# Interface review: a minibinder for a CopG family protein

The target is a ribbon-helix-helix protein of the CopG family.

Target sequence: MSTSRTTNPAASGASESAHEKPGFRTKTIATRLTPEELREVEAAAEKSGKTLAEWLRELALKAARERPADPTELVLSEVAALRYMLLNLFHATAQANAEDKHLLAESVLKIRDQANARKLADARKLLADFLTGEVGGGAK

Starting binder: FLNEVYRQASIYFARKLIEFIKARGDSEELKKIVKRVEDILEELETNPNVDGRKAFERLFDLFVEFVEN

A model of the two together, with the target as the first chain:
Amino acid sequence: MSTSRTTNPAASGASESAHEKPGFRTKTIATRLTPEELREVEAAAEKSGKTLAEWLRELALKAARERPADPTELVLSEVAALRYMLLNLFHATAQANAEDKHLLAESVLKIRDQANARKLADARKLLADFLTGEVGGGAK
Amino acid sequence: FLNEVYRQASIYFARKLIEFIKARGDSEELKKIVKRVEDILEELETNPNVDGRKAFERLFDLFVEFVEN
């Protein structure tokens, strides 16, 4: 009966202190809602077939990405696009040269398109990381 | 402010592009591309009022041309 291992409550709901891996969610953001506000957001999440946490996360990310950018975000987005293009173009060129291959024009144009498509989100991620105290380059 | 960011980025890009083209070879076609990049670089370095974004776009097009031969 030593195998009872004692009480088996779900007592270890405590978060593990696992090391942060790329892409692992590490922060909780909380806010307080009135009872009426809570009912409204719970109903919206249920209609979407999602838990409240999933719905809130997706909505917050979507709103952050779709809202009009302020001037700081606009400037940082252009810097992010430049950085993305230069780093990726030079890396791809150096790698192709080391492999005795030629970079395709299609790949070069795709890098430009990717830089522009992601620039606002990249700027917002940099700002968010700064505000949360995360070290740049440590995640993703 | 943004134009100066683009101007400085274009200067860096032009210098790297010259480096990459010369490392591939010195064919007549590559020499023509290098000369065009060098002309843009000189304009960037001597005229602080140059449109930095347009210069970057011109250099990007030359990069595409370089990749295509």

All structures and binding outcomes here are computed, not measured.

## Binder position 20 and target F90

The first candidate is F20S, replacing a helix 1 ring that rests against target F90 and T93. It yields a binder predicted to grip more firmly than the starting design, and becomes the incumbent. Serine only grazes those residues, and binder Y12 loses target F90, so the contacts do not explain the gain.

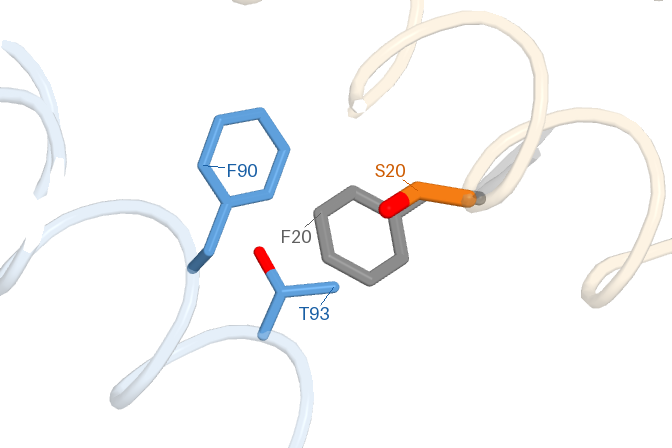
F20S beside target F90 and T93, with the old side chain gray, the new one orange and target residues blue. Each close-up shows one of several predicted models, with close polar atoms joined by dashes; the text counts only contacts that most of the models share.

Y12L+S20F+N69Q restores that ring while changing Y12, now against target L86, and N69, which brushes target H102. The prediction looks binding-neutral, so the incumbent stays. L12 meets target F90, F20 regains its contacts, and Q69 remains peripheral. Their effects may offset one another.

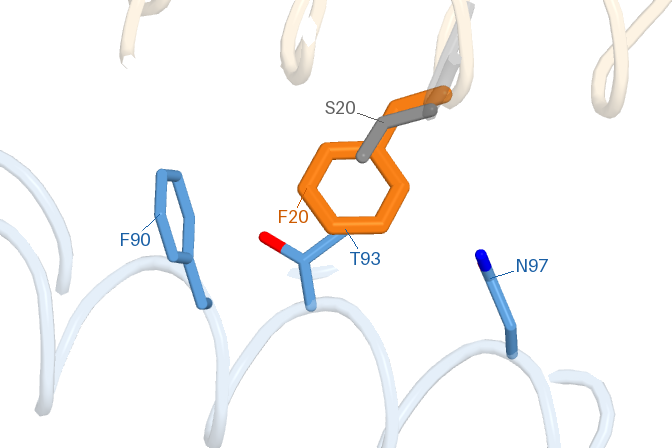
S20F with target F90, T93 and N97.

## The aromatic core

A9S+F13I+F63Y alters three nonpolar contacts: A9 with target L82, F13 with target L86, L89 and F90, and F63 with target L89, F90, L103 and V108. If tested, it should come out far behind the incumbent. No reliable bound structure emerges. Adding hydroxyls and removing a ring may spoil the fit to this greasy surface.

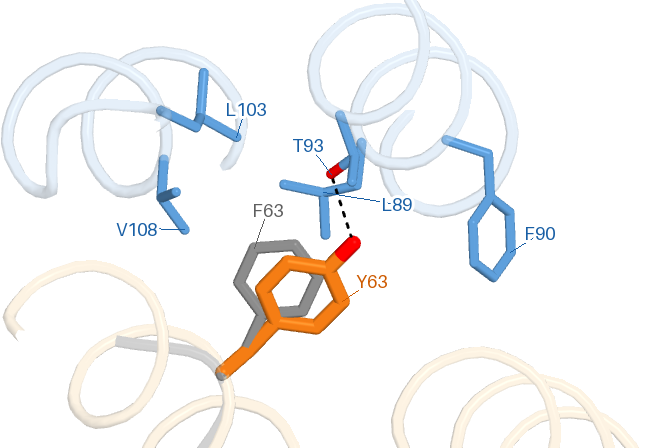
F63Y among target L89, F90, T93, L103 and V108.

F13Y+F63H replaces the same two phenylalanines, which share target L89 and F90. The resulting binder is predicted to hold less firmly than the incumbent. Y13 loses target L89, while H63 hydrogen-bonds to target T93 but gives up L103 and V108. In this background, the bond may not repay the lost packing.

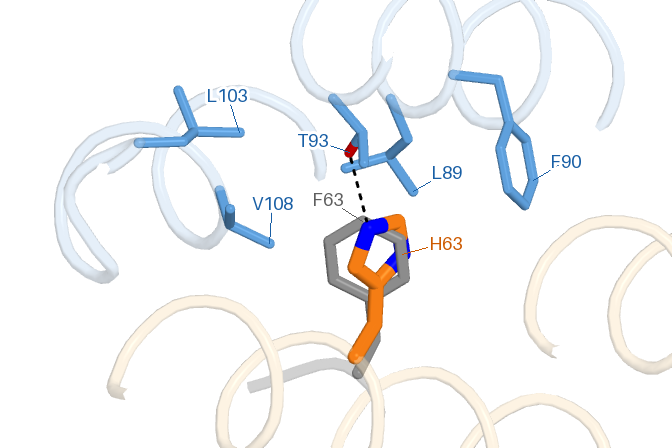
F63H with target L89, F90, T93, L103 and V108.

F56I+F60E+F63Y changes F63 and two other helix 3 rings: F56, against target L82, M85 and L86, and F60, against target L89, V108, L109 and R112. At a quick pass, it seems to hurt predicted binding badly. The binder cannot be placed with confidence, perhaps partly because glutamate brings charge into a mostly hydrophobic patch.

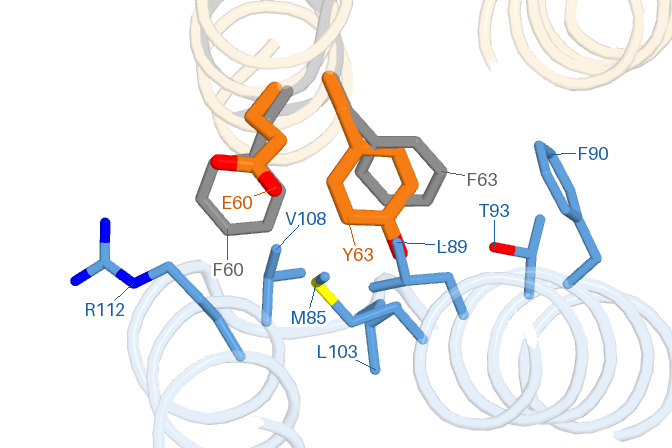
F63Y and F60E laid onto the incumbent's pose, near target M85, L89, V108 and R112.

## The edges of the interface

In A23E+N69Q, the alanine has no lasting target contact and the asparagine only skims target H102. A test should put this candidate ahead of the incumbent, and both replacements carry forward. E23 just reaches target N97, and Q69 still skims H102. Polar side chains plausibly suit this edge, but such faint contacts explain little.

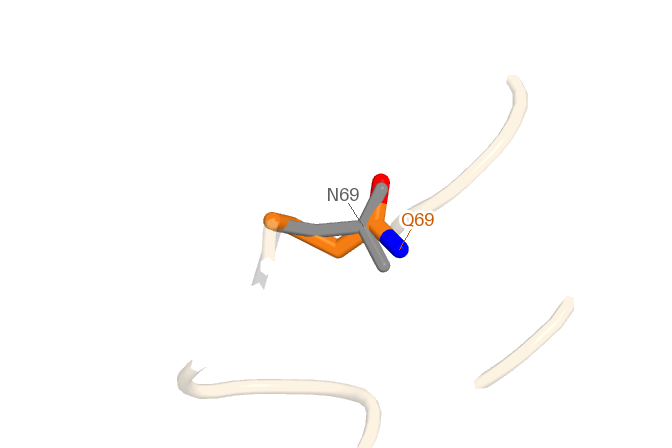
N69Q, with no target residue close enough to draw.

F1P+K16A replaces residues that lean on target V75 and F90, respectively. It gives a binder expected to grip about as firmly as the incumbent, which is retained. P1 makes no stable contact, while A16 still meets target F90, suggesting that neither the terminal ring nor the lysine's charge is essential here.

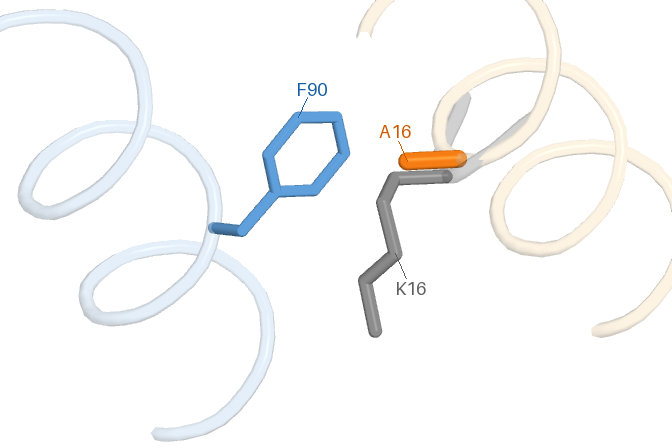
K16A beside target F90.

## Around target L89, T93 and N97

F63H alone replaces a ring now lying against target L89 and V108. On a first look, predicted binding suffers greatly. No dependable pose is found; in these surroundings, the smaller, more polar histidine seems a poor substitute for phenylalanine.

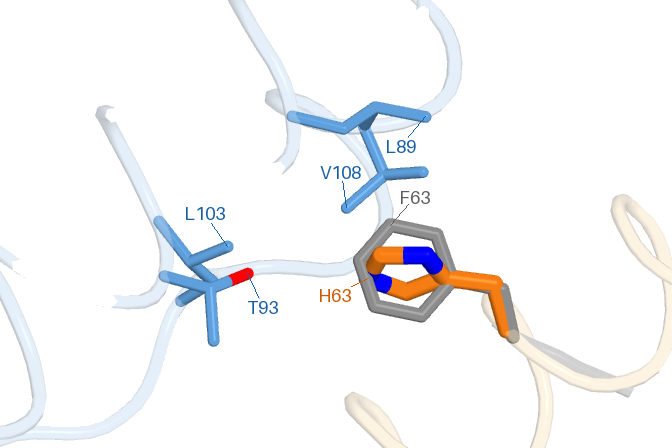
F63H near target L89, T93, L103 and V108.

F13Y+S20F+F63H combines that replacement with changes to F13, on target L86, L89 and F90, and S20, which grazes target F90 and T93. If tested, it should come out far ahead of the incumbent, and it takes over that role.

Y13 keeps target L86 and F90, and H63 touches target L89 while hydrogen-bonding to T93. F20 covers target F90, T93 and A94, with a backbone hydrogen bond to N97. Binder E23 and R24 also engage target N97, and binder Y12 moves from target L86 to F90. Since F13Y+F63H fares worse without F20, E23 and Q69, the replacements appear to depend on one another, perhaps by seating both helices around target T93.

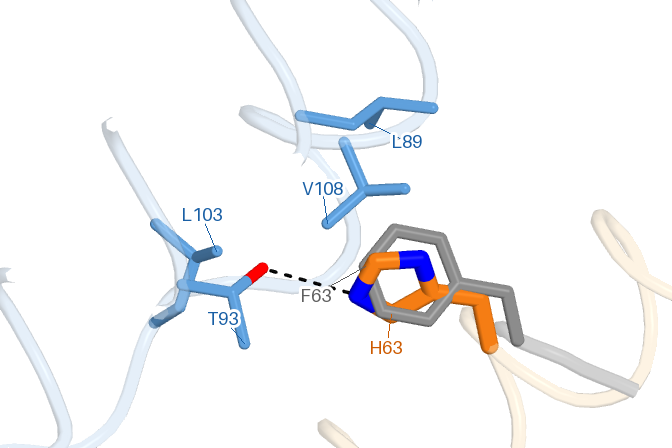
F63H facing target L89, T93, L103 and V108.

E23D+F56N+F60L shortens E23, hydrogen-bonded to target N97, and removes the rings spanning target L82, M85, L86, L89, V108, L109 and R112. The modelled grip is weaker than the incumbent's. D23 and N56 make only glancing contacts, and L60 loses target L89 and L109. Reduced reach probably matters, though no single replacement can be blamed.

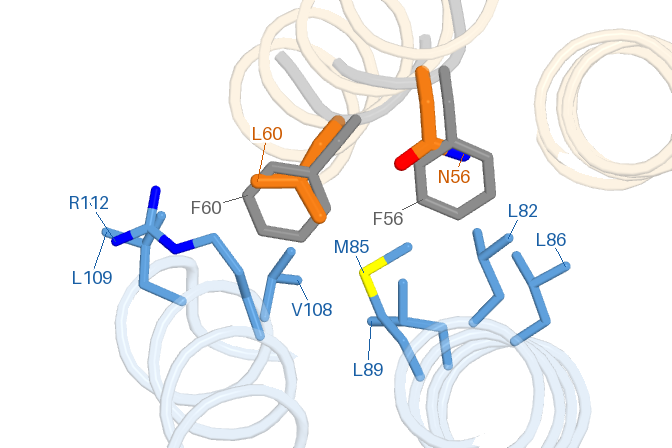
F60L and F56N with target L82, M85, L86, L89, V108, L109 and R112.

R15N+E23G+L62I changes two residues without steady target contacts, plus the glutamate bonded to target N97. A quick reading of the prediction suggests it hurts binding. None of the new residues holds a contact. The lost bond is a plausible cause, as is glycine's tendency to loosen a helix.

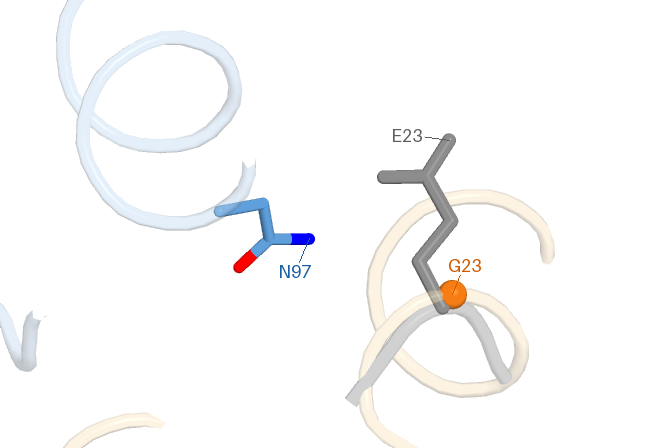
E23G opposite target N97.

## The binding faces of helices 1 and 3

V5S+K16Y replaces V5, lightly touching target L82, and K16, resting on target F90. In a test, it should fall far behind the incumbent. The complex has no trustworthy pose. Because position 16 accepts alanine in an earlier candidate, crowding by tyrosine seems likelier than a need for lysine, although V5S may contribute.

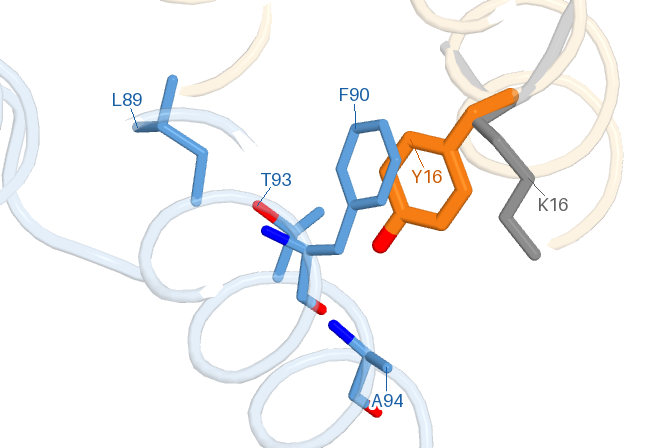
K16Y laid onto the incumbent's pose, near target L89, F90, T93 and A94.

H63L removes the histidine that touches target L89 and bonds to T93. It yields a binder predicted to grip far less firmly than the incumbent, with no convincing bound arrangement. Leucine offers neither a flat ring nor a side-chain hydrogen bond, so hydrophobicity alone appears insufficient.

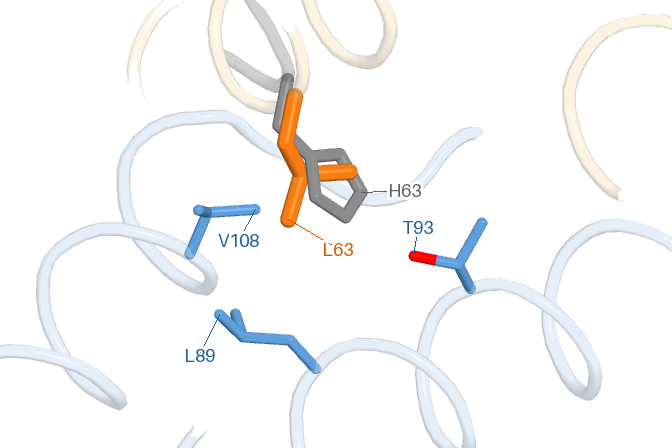
H63L with target L89, T93 and V108.

H63Q+V67W+E68S changes that histidine along with V67, against target L103, A105 and V108, and E68, against target A105. At first pass, computed binding seems badly hurt. Q63 keeps the bond to target T93 but loses L89, and S68 scarcely reaches target A105. W67 spreads onto target T93, A96 and H102, yet its bulk may disturb the fit.

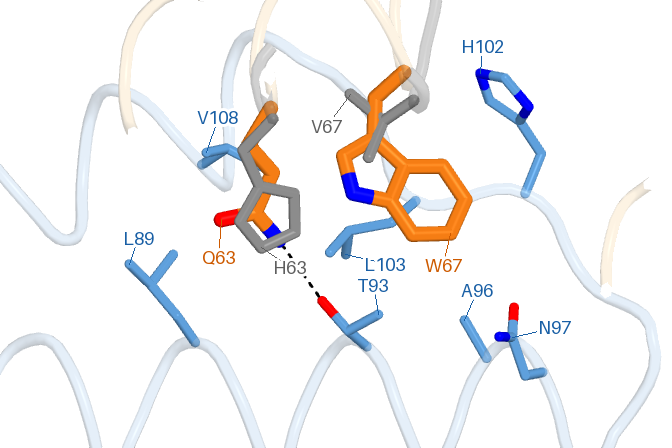
V67W and H63Q among target L89, T93, A96, H102, L103 and V108.

F20Q+V64I replaces the ring over target F90, T93 and A94 and the valine on target L109. If tested, it should trail the incumbent by a wide margin. I64 adds target V108, but Q20 retains only target T93. Binder E23 loses its bond to target N97; binder R24 gains one there but loses target D100 and K101. In this background, F20 may help position these polar neighbors.

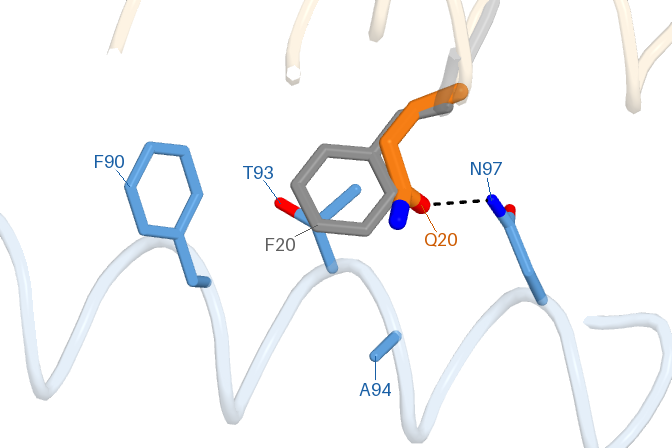
F20Q beside target F90, T93, A94 and N97.

Y12E+R24W+F56Y alters Y12, on target F90, F56, on target L82, M85 and L86, and R24, which engages target N97 and the D100–H102 loop. The expected grip is much weaker than the incumbent's, and the binding pose is uncertain. Tryptophan cannot reproduce arginine's salt bridge, and added polarity may suit the other two sites poorly.

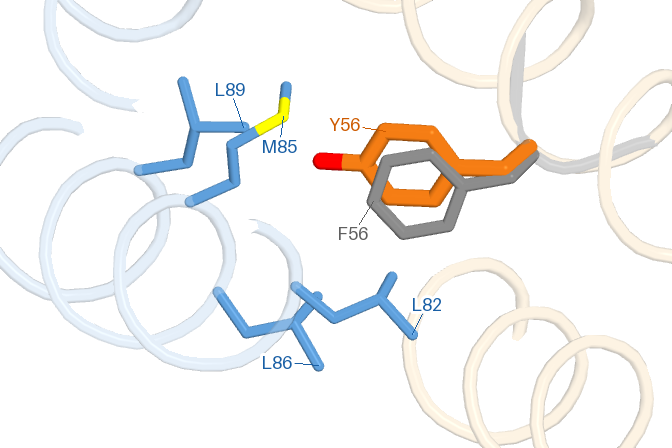
F56Y laid onto the incumbent's pose, with target L82, M85, L86 and L89.

Y13R+E23K+F60P replaces Y13, on target L86 and F90, E23, bonded to target N97, and F60, on the patch around target M85 and V108. On a quick look, it severely hurts predicted binding. No credible pose results. Proline probably disrupts helix 3, while arginine would put charge against nonpolar residues.

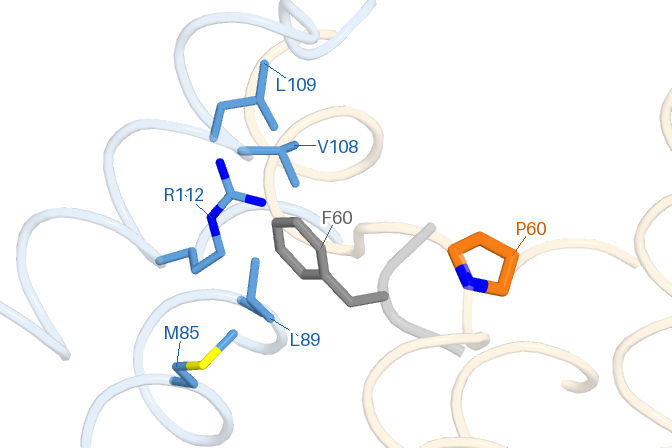
F60P laid onto the incumbent's pose, with target M85, L89, V108, L109 and R112.

## The whole interface

The best design overall carries F13Y+A23E+F63H+N69Q, with position 20 back to phenylalanine. It is predicted to bind far better than the start, through a confidently modelled interface.

Final binder: FLNEVYRQASIYYARKLIEFIKERGDSEELKKIVKRVEDILEELETNPNVDGRKAFERLFDLHVEFVEQ

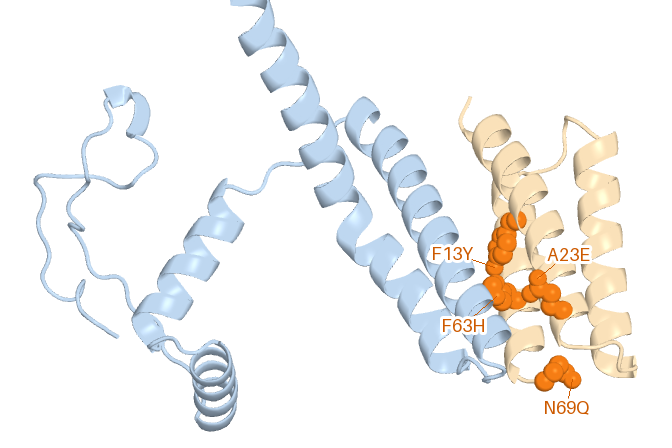
The final complex, with the target pale blue, the binder pale orange and side chains that differ from the start as orange spheres.

The predictions favor aromatic cover for the target's hydrophobic helices: binder Y13 over target L86 and F90, F56 over target L82, M85 and L86, and F60 reaching target L89, V108 and L109. Compact binder residues A9, V64 and V67 fill in around them. Evidence for these positions comes from combined replacements.

Binder position 63 appears to need a ring. Histidine, bonded to target T93, is favored in the company of Y13, F20 and E23, but not as a lone replacement. Position 20 is similarly conditional, favoring serine in the starting design and phenylalanine in the final combination. At the polar edge, the favored arrangement has binder E23 bonded to target N97 and binder R24 forming a salt bridge with target D100.

The predictions argue against leucine at binder position 63, and against combinations that shrink the core rings, put charge on the hydrophobic face, add bulk at 16 or 67, or introduce glycine or proline within the contacting helices.